Shaping a nanobody against a bacterial ferredoxin

The surface this nanobody covers is a patch of strands and loops, a mix of aromatic rings, glycines and polar side chains. It belongs to the bifunctional 3-phenylpropionate/cinnamic acid dioxygenase ferredoxin subunit of a Gammaproteobacteria bacterium. All structures and outcomes here are computed, with nothing measured at the bench.

The target sequence is: MNLKFHPVADKSELSNNDQLHVSLDEEEILICRENEDYYAISYYCSHATLALEGGYIYNSKIICPYHGAEFCLKTGQALTAPANEEIKKYPLSIEGTTISIGVEQV

The starting nanobody, 125 residues long, is: QVQLVESGGGSVQAGGSLRLSCVASGDTLSILMTGWFRQAPGKEREGVAALLLALRRAYYADSVKGRFTVSLDNAKNTVYLQMNSLKPEDTALYYCAAWAARPDDDDDLTVEIYWGQGTQVTVSA

Folding the sequences together gives this model.
């Protein structure tokens, strides 16, 4: 396993919104913020190839606005039907105000 | 385009009730989900409740579950938040939001979020 971190954003890009879409190589990633906690997950819902961006975030979960699938932001676990497959999580690190995302190299 | 107008805010003593209304206009058929958010002074905006329209499935923050109820009147394009057993910590500016679908060039749907201007709720001890 070969994990490389890429700086992708500044925390200020999430000061007015709790979500930010970033593209990194072949990965489409959604950065989510809940209070001072940050998460990086797949941009797409595992239930369907629909964007999770704009989903309702509450109690460390994100809700797909199309079908109501719930996913845990901490684990990627699918929590309610119709989703039954987890979504991919990405390692995230913050140094100062810089957000970096870990992506596996092939 | 969706416009949202909240009303029903006000002052109430702890234990009291209020009902907030959010009237939607414009392209209301594109709305997938509606929700309520709140922001207290010095705090970040937090989600309170949401309603997925297609399944009538409601989602509530743990802090309001059992006390607040979200509902929809389709004939009036109006979403309600019934707030019962109010506590001083429920004091905040309450915002209505709507998640609306828009087709994009990639044949995927995108979601835009529309916000109301907010209505103040103040709960005194």
């Amino acid at each position: 396993m070969n994990l490389k971190f890429h700086p992708v954003a500044d925390k200020s890009e999430l000061s007015n919104n709790d979500q930010l879409h970033v593209s990194l190589d072949e990965e489409e990633i959604l950065i989510c913020r809940e209070n001072e906690d940050y998460y990086a997950i797949s941009y797409y819902c595992s239930h369907a190839t629909l964007a999770l961006e704009g989903g309702y975030i509450y109690n460390s979960k994100i809700i797909c606005p199309y079908h109501g699938a719930e996913f845990c932001l901490k684990t990627g676990q699918a929590l309610t039907a119709p989703a039954n497959e987890e979504i991919k999580k990405y390692p995230l690190s913050i140094e100062g105000t810089t957000i970096s995302i870990g992506v596996e190299q092939v | 385009q969706v416009q949202l107008v909240e009303s029903g805010g006000g002052s109430v003593q702890a234990g009291g009730s209020l009902r907030l209304s959010c009237v939607a206009s414009g392209d209301t058929l594109s709305i997938l989900m509606t929700g309520w958010f709140r922001q207290a002074p010095g705090k970040e905006r937090e989600g309170v409740a949401a309603l997925l329209l297609a399944l009538r499935r409601a989602y509530y923050a743990d802090s309001v579950k059992g006390r607040f109820t979200v509902s929809l009147d389709n004939a009036k394009n109006t979403v309600y938040l019934q707030m019962n057993s109010l506590k001083p910590e429920d004091t905040a500016l309450y915002y209505c939001a709507a998640w609306a679908a828009r087709p994009d060039d990639d044949d995927d749907l995108t979601v835009e979020i529309y916000w109301g201007q907010g209505t103040q709720v103040t709960v005194s001890a």

Residues are numbered sequentially along each chain, not by an antibody scheme. Each mutant is made from the best design so far, called the parent, and compared with it. The starting design cannot be placed reliably on the target, so its contacts are unknown.

What does Y59N do, trading a ring in the binder's CDR2 for a small amide? The swap is predicted to be deleterious. The mutant's placement is also uncertain, so no contact explains the result.

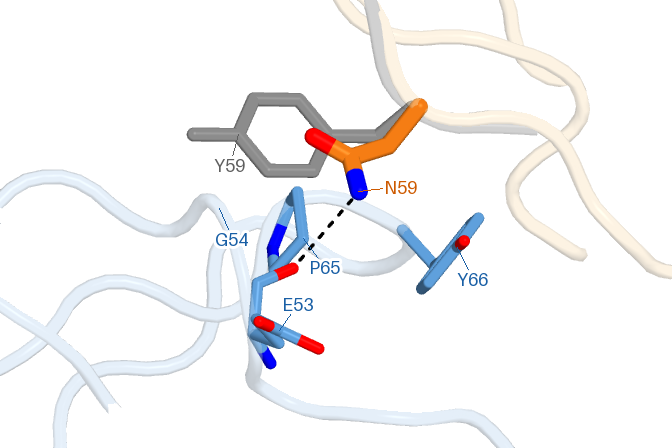
Y59N near target Glu53, Gly54, Pro65 and Tyr66, with the parent overlaid on the mutant's pose; in close-ups the old side chain is gray, the new one orange and the target's residues blue. Dashes in these pictures mark polar contacts in a single prediction; some don't hold up in repeat predictions, and the text doesn't count them.

How does A50W/L109Y/V111Y fare, with one new ring in CDR2 and two in CDR3? It comes out behind in the prediction, and the binder still finds no definite seat.

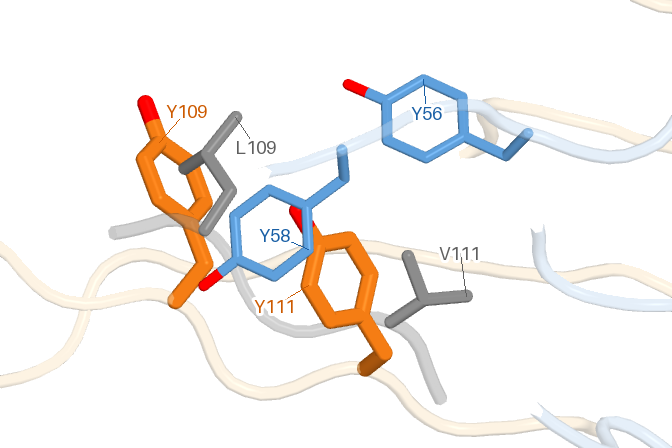
V111Y and L109Y near target Tyr56 and Tyr58, with the parent overlaid on the mutant's pose.

What about L52R, which puts a positive charge in place of a CDR2 leucine? This mutant is a poorer predicted binder, with no dependable structure to show why.

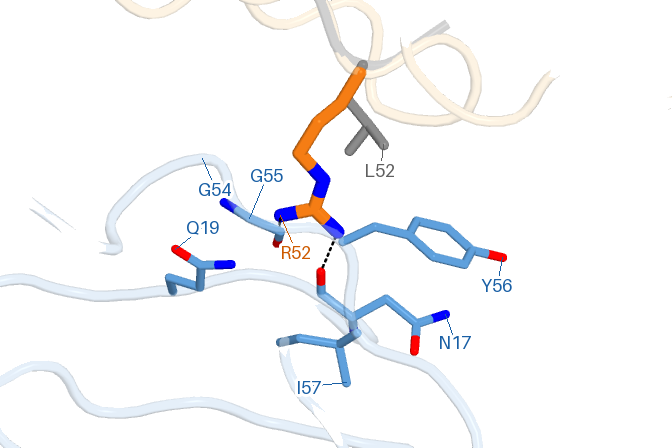
L52R near target Asn17, Gln19 and Tyr56, with the parent overlaid on the mutant's pose.

Does a pair of tyrosines, A50Y/V111Y, change the picture? The modelled interface deteriorates, and the binder's position remains unresolved.

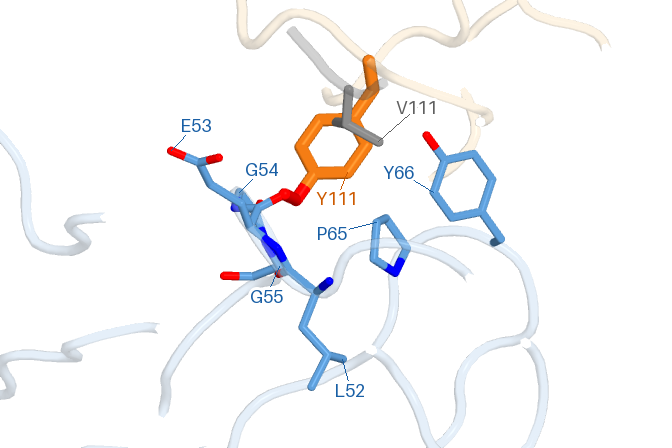
V111Y beside target Glu53, Gly54, Pro65 and Tyr66.

What follows from L32F/W99H/I113L, which adds a ring in CDR1, shrinks one in CDR3 and reshapes an aliphatic side chain? The combination is predicted to diminish binding, again without contacts that can be trusted.

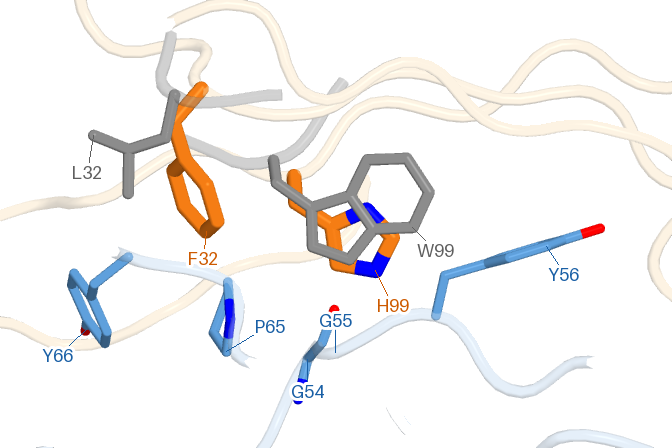
W99H and L32F beside target Gly54, Tyr56, Pro65 and Tyr66.

And if the same CDR1 swap comes with two in CDR2, as L32F/A50I/R57Y? This mutant falls behind in the prediction and has no clear placement either. The starting design is still the parent.

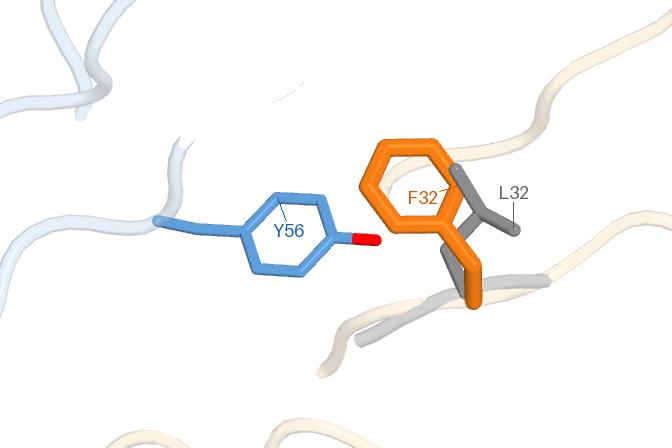
L32F near target Tyr56, with the parent overlaid on the mutant's pose.

What happens with W99Y/T110K/V111I, which gives CDR3 a smaller ring, a positive charge and a slightly longer branched side chain? The modelled interface improves, and this mutant becomes the parent. The binder now has a definite pose: its Tyr99 rests against target Gly54, Tyr56 and Pro65, and its Ile111 against target Gly54, Pro65 and Tyr66, while its Lys110 only grazes Tyr66. Glycine leaves the backbone exposed, so the tyrosine and isoleucine plausibly fill a shallow hollow between the target's rings. No single swap can take the credit.

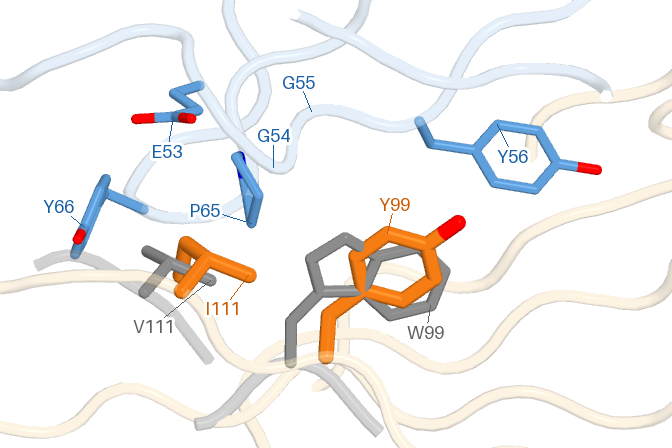
W99Y and V111I beside target Gly54, Tyr56, Pro65 and Tyr66.

In this parent, binder Arg57 lies against target Thr80 and hydrogen-bonds to the backbone of Ala81, binder Ala101 brushes target Tyr66, and binder Ile111 sits as just described. What does R57L/A101Y/I111W do? It is predicted to be neutral, and the parent stays. Binder Leu57 skims target His67 and Gly68, binder Tyr101 has no lasting partner, and binder Trp111 lies on target Glu53 and Gly54. The pose shifts, bringing binder Phe37 onto target Asn17 and removing both the salt bridge from binder Glu44 to target Arg33 and its close approach to the like-charged target Glu36. Gains and losses may roughly cancel.

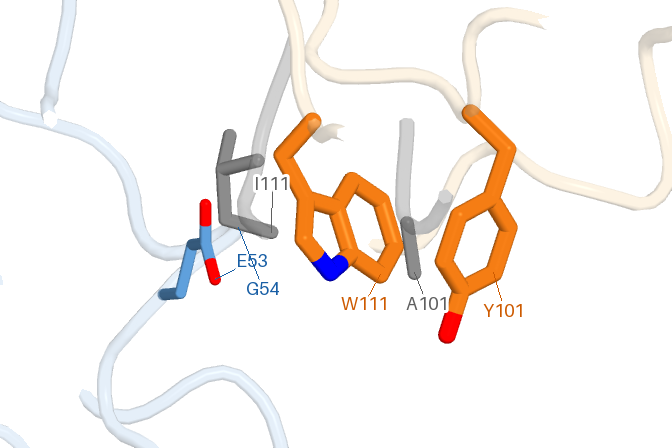
I111W and A101Y with target Glu53 and Gly54, the parent overlaid on the mutant's pose.

Binder Tyr59 contacts target Tyr58, Ile63 and Glu70 and hydrogen-bonds to the backbone of Gly68. How does Y59G/Y99F/I113V fare, removing that side chain, the hydroxyl of the ring beside target Tyr56, and a carbon close to target Gly54? It is a poorer predicted binder. Binder Gly59 hardly reaches target Tyr58, binder Phe99 loses target Pro65, and binder Val113 keeps only a faint contact with Gly54. Stripping position 59 is a likely cost, though the swaps are not separated.

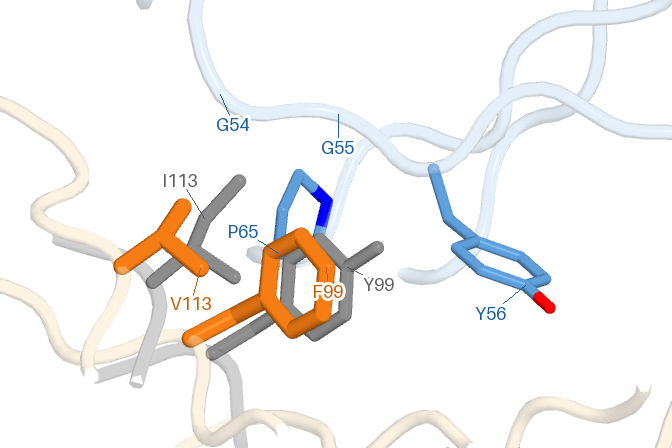
Y99F and I113V beside target Gly54, Gly55, Tyr56 and Pro65.

Binder Leu52 makes light contact with target Pro65, His67 and Gly68. What comes of L52S? The swap is predicted to be strongly deleterious, and the binder loses its defined position. Such light contacts do not explain so large an effect. The leucine may shield this edge from water or support the shape of CDR2 in a way that a small polar serine cannot.

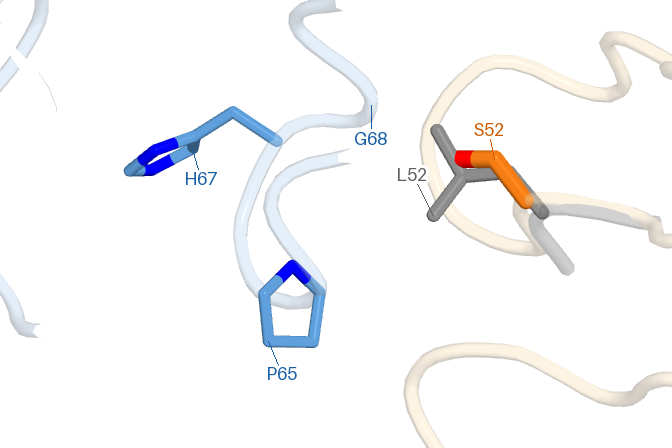
L52S beside target Pro65, His67 and Gly68.

Binder Leu109 leans on target Tyr66 and makes a backbone hydrogen bond to it. What if it changes along with Leu52 and the arginine that reaches target Thr80 and Ala81, in L52I/R57K/L109I? The mutant comes out behind in the prediction. Binder Ile52 meets target Pro65 and Gly68, binder Lys57 keeps the bond to Ala81 but loses Thr80, and binder Ile109 keeps both links to Tyr66. Binder Tyr99 slips off target Pro65, suggesting that even conservative swaps can disturb a neighbour's fit.

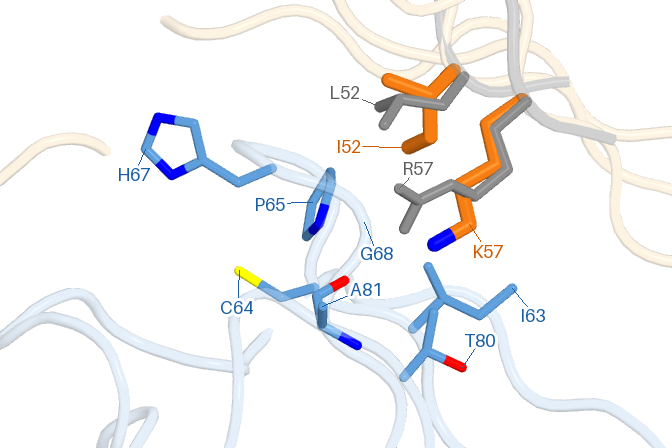
R57K and L52I beside target Pro65, Gly68, Thr80 and Ala81.

Binder Met33 nestles among target Tyr56, Ile63 and Pro65, and binder Ile111 covers target Gly54, Pro65 and Tyr66. What is the effect of M33F/I111E? The modelled interface deteriorates sharply, leaving no reliable pose. A rigid ring may fit badly where methionine can bend, and a carboxylate is costly to bury against nonpolar rings; either could be responsible.

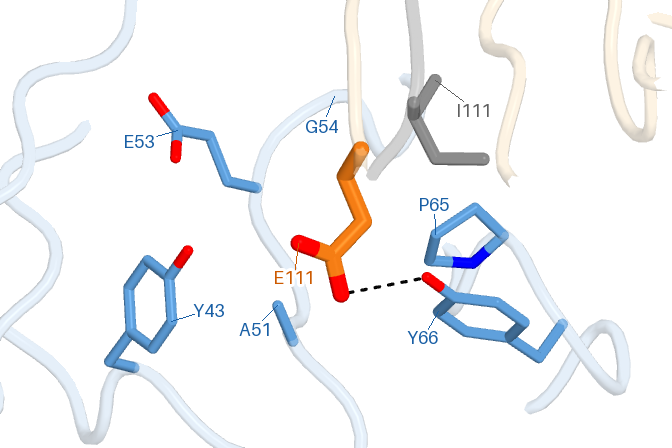
I111E beside target Glu53, Gly54, Pro65 and Tyr66.

What about A101K alone, at the CDR3 alanine that brushes target Tyr66? It is predicted to boost binding and is carried into the new parent. The lysine itself still only skims Tyr66. Elsewhere, binder Leu52 closes onto target Pro65 and binder Leu109 onto target Leu50, while backbone hydrogen bonds from the framework to target Tyr56 and Asn17 disappear. With no new salt bridge, the benefit seems indirect, perhaps a small reseating of the loops.

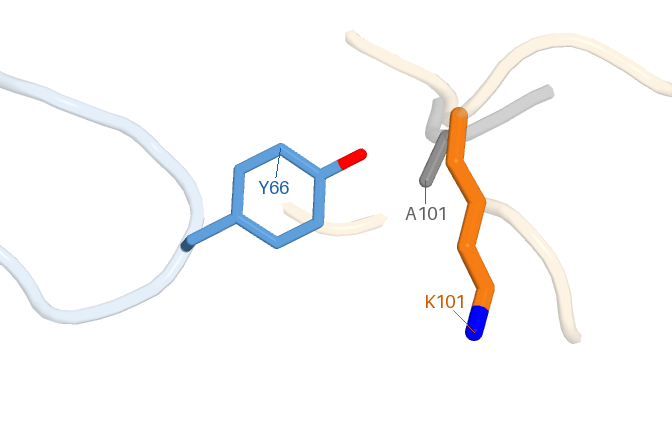
A101K beside target Tyr66.

Binder Ala50 sits against target Tyr56, and binder Ile111 still spans target Gly54, Pro65 and Tyr66. What does enlarging both, with A50V/I111F, achieve? The mutant is a far poorer predicted binder and can no longer be placed with confidence. Crowding is a reasonable guess, but tryptophan at 111 appeared in a neutral mutant, so bulk at that position alone is not a sufficient explanation.

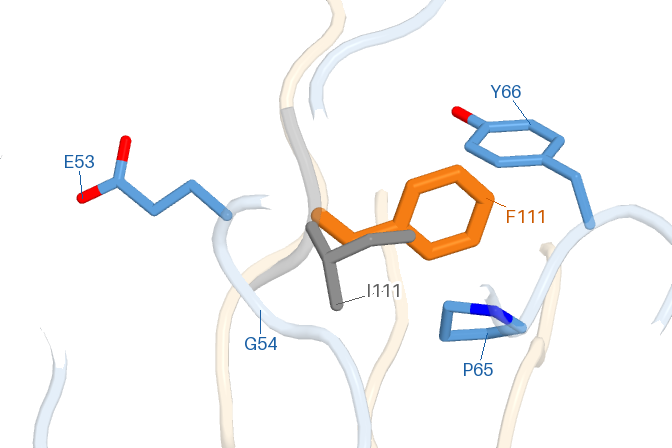
I111F near target Glu53, Gly54, Pro65 and Tyr66, with the mutant overlaid on the parent's pose.

Binder Leu32 presses on target Pro65 and Tyr66. Binder Arg57 now only grazes target Gly68, Glu70 and Thr80, as binder Asp108 does target Tyr43 and Ala51. How does L32I/R57N/D108N compare? It is predicted to diminish binding. Binder Ile32 keeps both partners, but neither asparagine holds a steady contact, binder Leu52 leaves target Pro65, and the framework contacts rearrange. The two charged side chains may contribute more than their light contacts suggest.

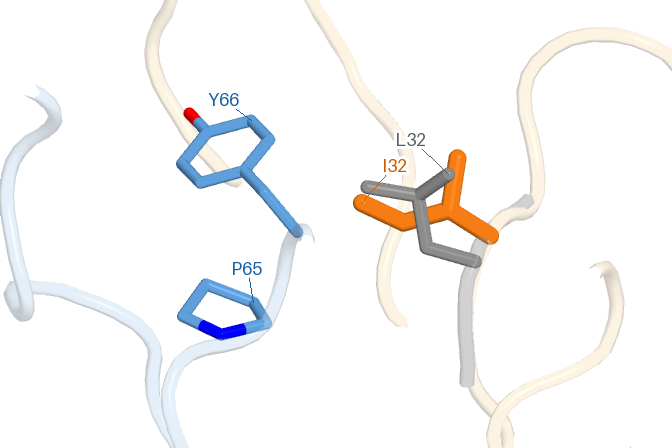
L32I beside target Pro65 and Tyr66.

Binder Met33 now touches target Tyr56 and Pro65, while binder Tyr59 lies on target Tyr58 and Ile63 and hydrogen-bonds to Glu70. Where does M33L/Y59M land? It comes out ahead in the prediction and becomes the parent. Binder Leu33 keeps only Tyr56, and binder Met59 gives up the hydrogen bond but spans target Tyr56, Tyr58 and Ile63. The neighbouring binder Tyr60 gains a backbone hydrogen bond to target Asn59. Flexible methionine may follow this hydrophobic strand surface better than a flat ring, although either swap could supply the gain.

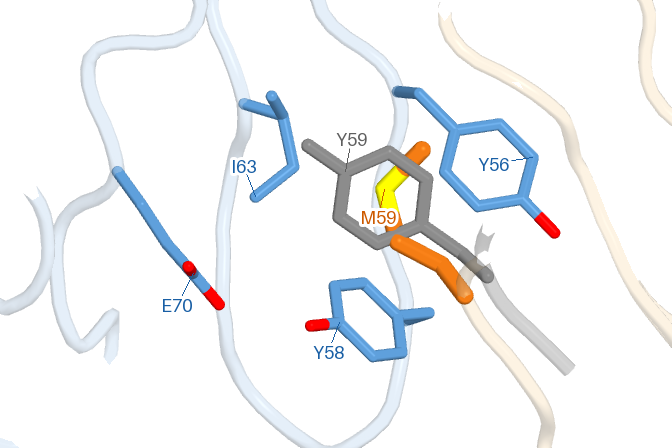
Y59M beside target Tyr56, Tyr58, Ile63 and Glu70.

In this parent, binder Leu32 meets target Pro65 and Tyr66, binder Tyr99 meets target Gly54 and Tyr56, and binder Lys101 now lies along target Tyr66. What does L32V/Y99E/K101H do? It is predicted to diminish binding greatly, and no settled pose remains. Putting a charge where a ring covered Tyr56 is a plausible cause, though the other swaps may also loosen the hold on Tyr66.

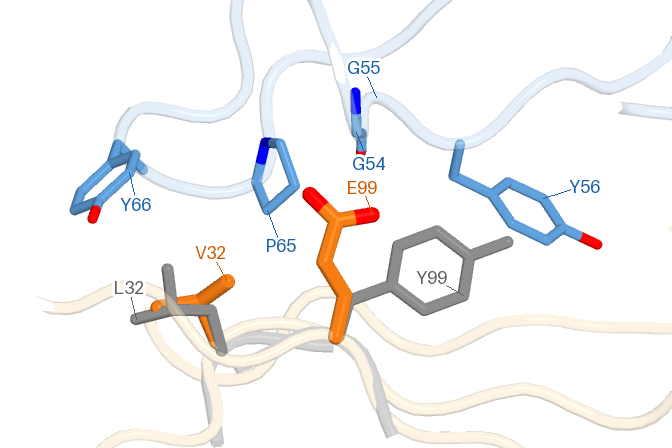
Y99E and L32V near target Gly54, Tyr56, Pro65 and Tyr66, with the mutant overlaid on the parent's pose.

What happens with L33F/D108Y, which places rings where the binder's leucine rests on target Tyr56 and its aspartate skims target Tyr66? The mutant falls far behind in the prediction, and its placement becomes uncertain. Both mutants carrying Phe33 behave this way, hinting that the ring does not fit, although it is never tried alone.

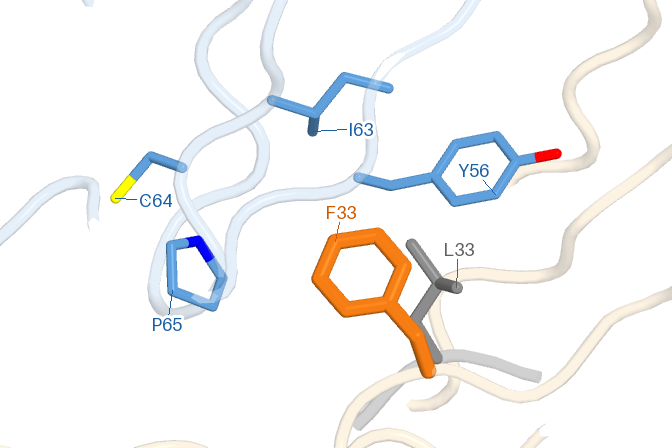
L33F beside target Tyr56, Ile63, Cys64 and Pro65.

And what of L33K, which offers target Tyr56 a flexible, charged side chain in place of that leucine? It is predicted to be strongly deleterious, and the binder again has no clear seat. This single swap isolates position 33, and the likely reason is the cost of burying a charge in a site that accommodates methionine and leucine.

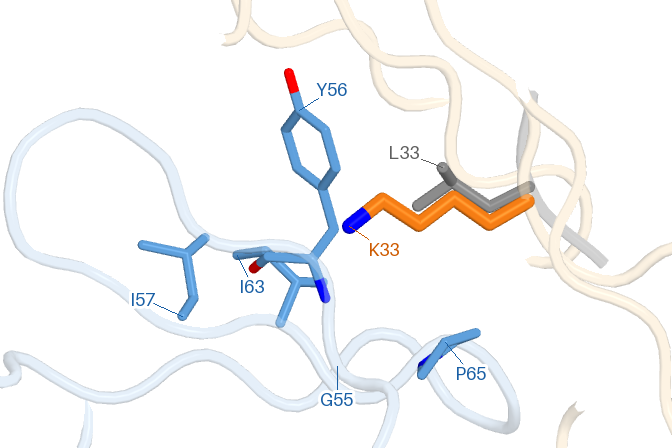
L33K near target Tyr56, Ile63 and Pro65, with the mutant overlaid on the parent's pose.

The best design overall carries M33L/Y59M/W99Y/A101K/T110K/V111I. It is a far better predicted binder than the start, though its interface is modelled with only moderate confidence.

Its sequence is: QVQLVESGGGSVQAGGSLRLSCVASGDTLSILLTGWFRQAPGKEREGVAALLLALRRAMYADSVKGRFTVSLDNAKNTVYLQMNSLKPEDTALYYCAAYAKRPDDDDDLKIEIYWGQGTQVTVSA

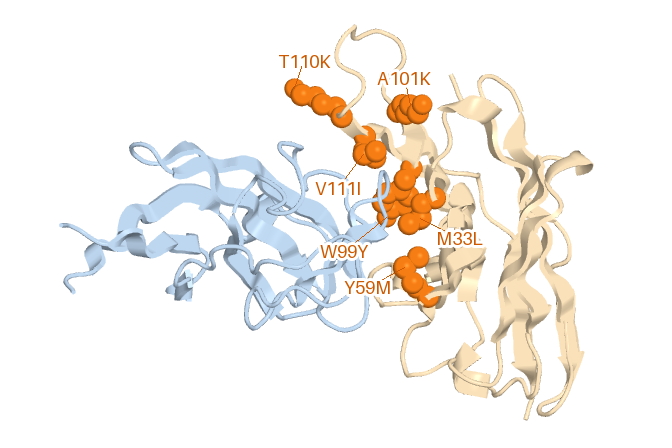
The whole final complex, with the target pale blue, the binder pale orange and side chains that differ from the start as orange spheres.

What, then, does this target want from a binder? The predictions favor closely fitted, mostly nonpolar cover over two neighbouring patches. Around target Tyr56, they favor an aliphatic side chain at binder position 33, a small alanine at 50, tyrosine at 99, and a methionine at 59 that also reaches target Tyr58 and Ile63, with framework Phe37 alongside. Around target Pro65 and Tyr66, they favor binder leucines at 32, 52 and 109, isoleucine at 111 and lysine at 101.

Polar contacts complete the modelled interface. Binder Arg57 bonds to the backbone of target Gly68, binder Tyr60 and Asp62 to target Asn59, and the backbone of binder Arg45 to target Asn16, while binder Glu44 pairs with target Arg33.

The clearest things to avoid, each shown by a single swap with a large predicted cost, are lysine at 33 and serine at 52. Combined swaps argue less directly against phenylalanine at 33, larger residues at 50, glycine at 59 and glutamate at 99 or 111. Overall, the predictions favor matching the shape of the target's rings over adding bulk, and keeping charges out of the hydrophobic centre.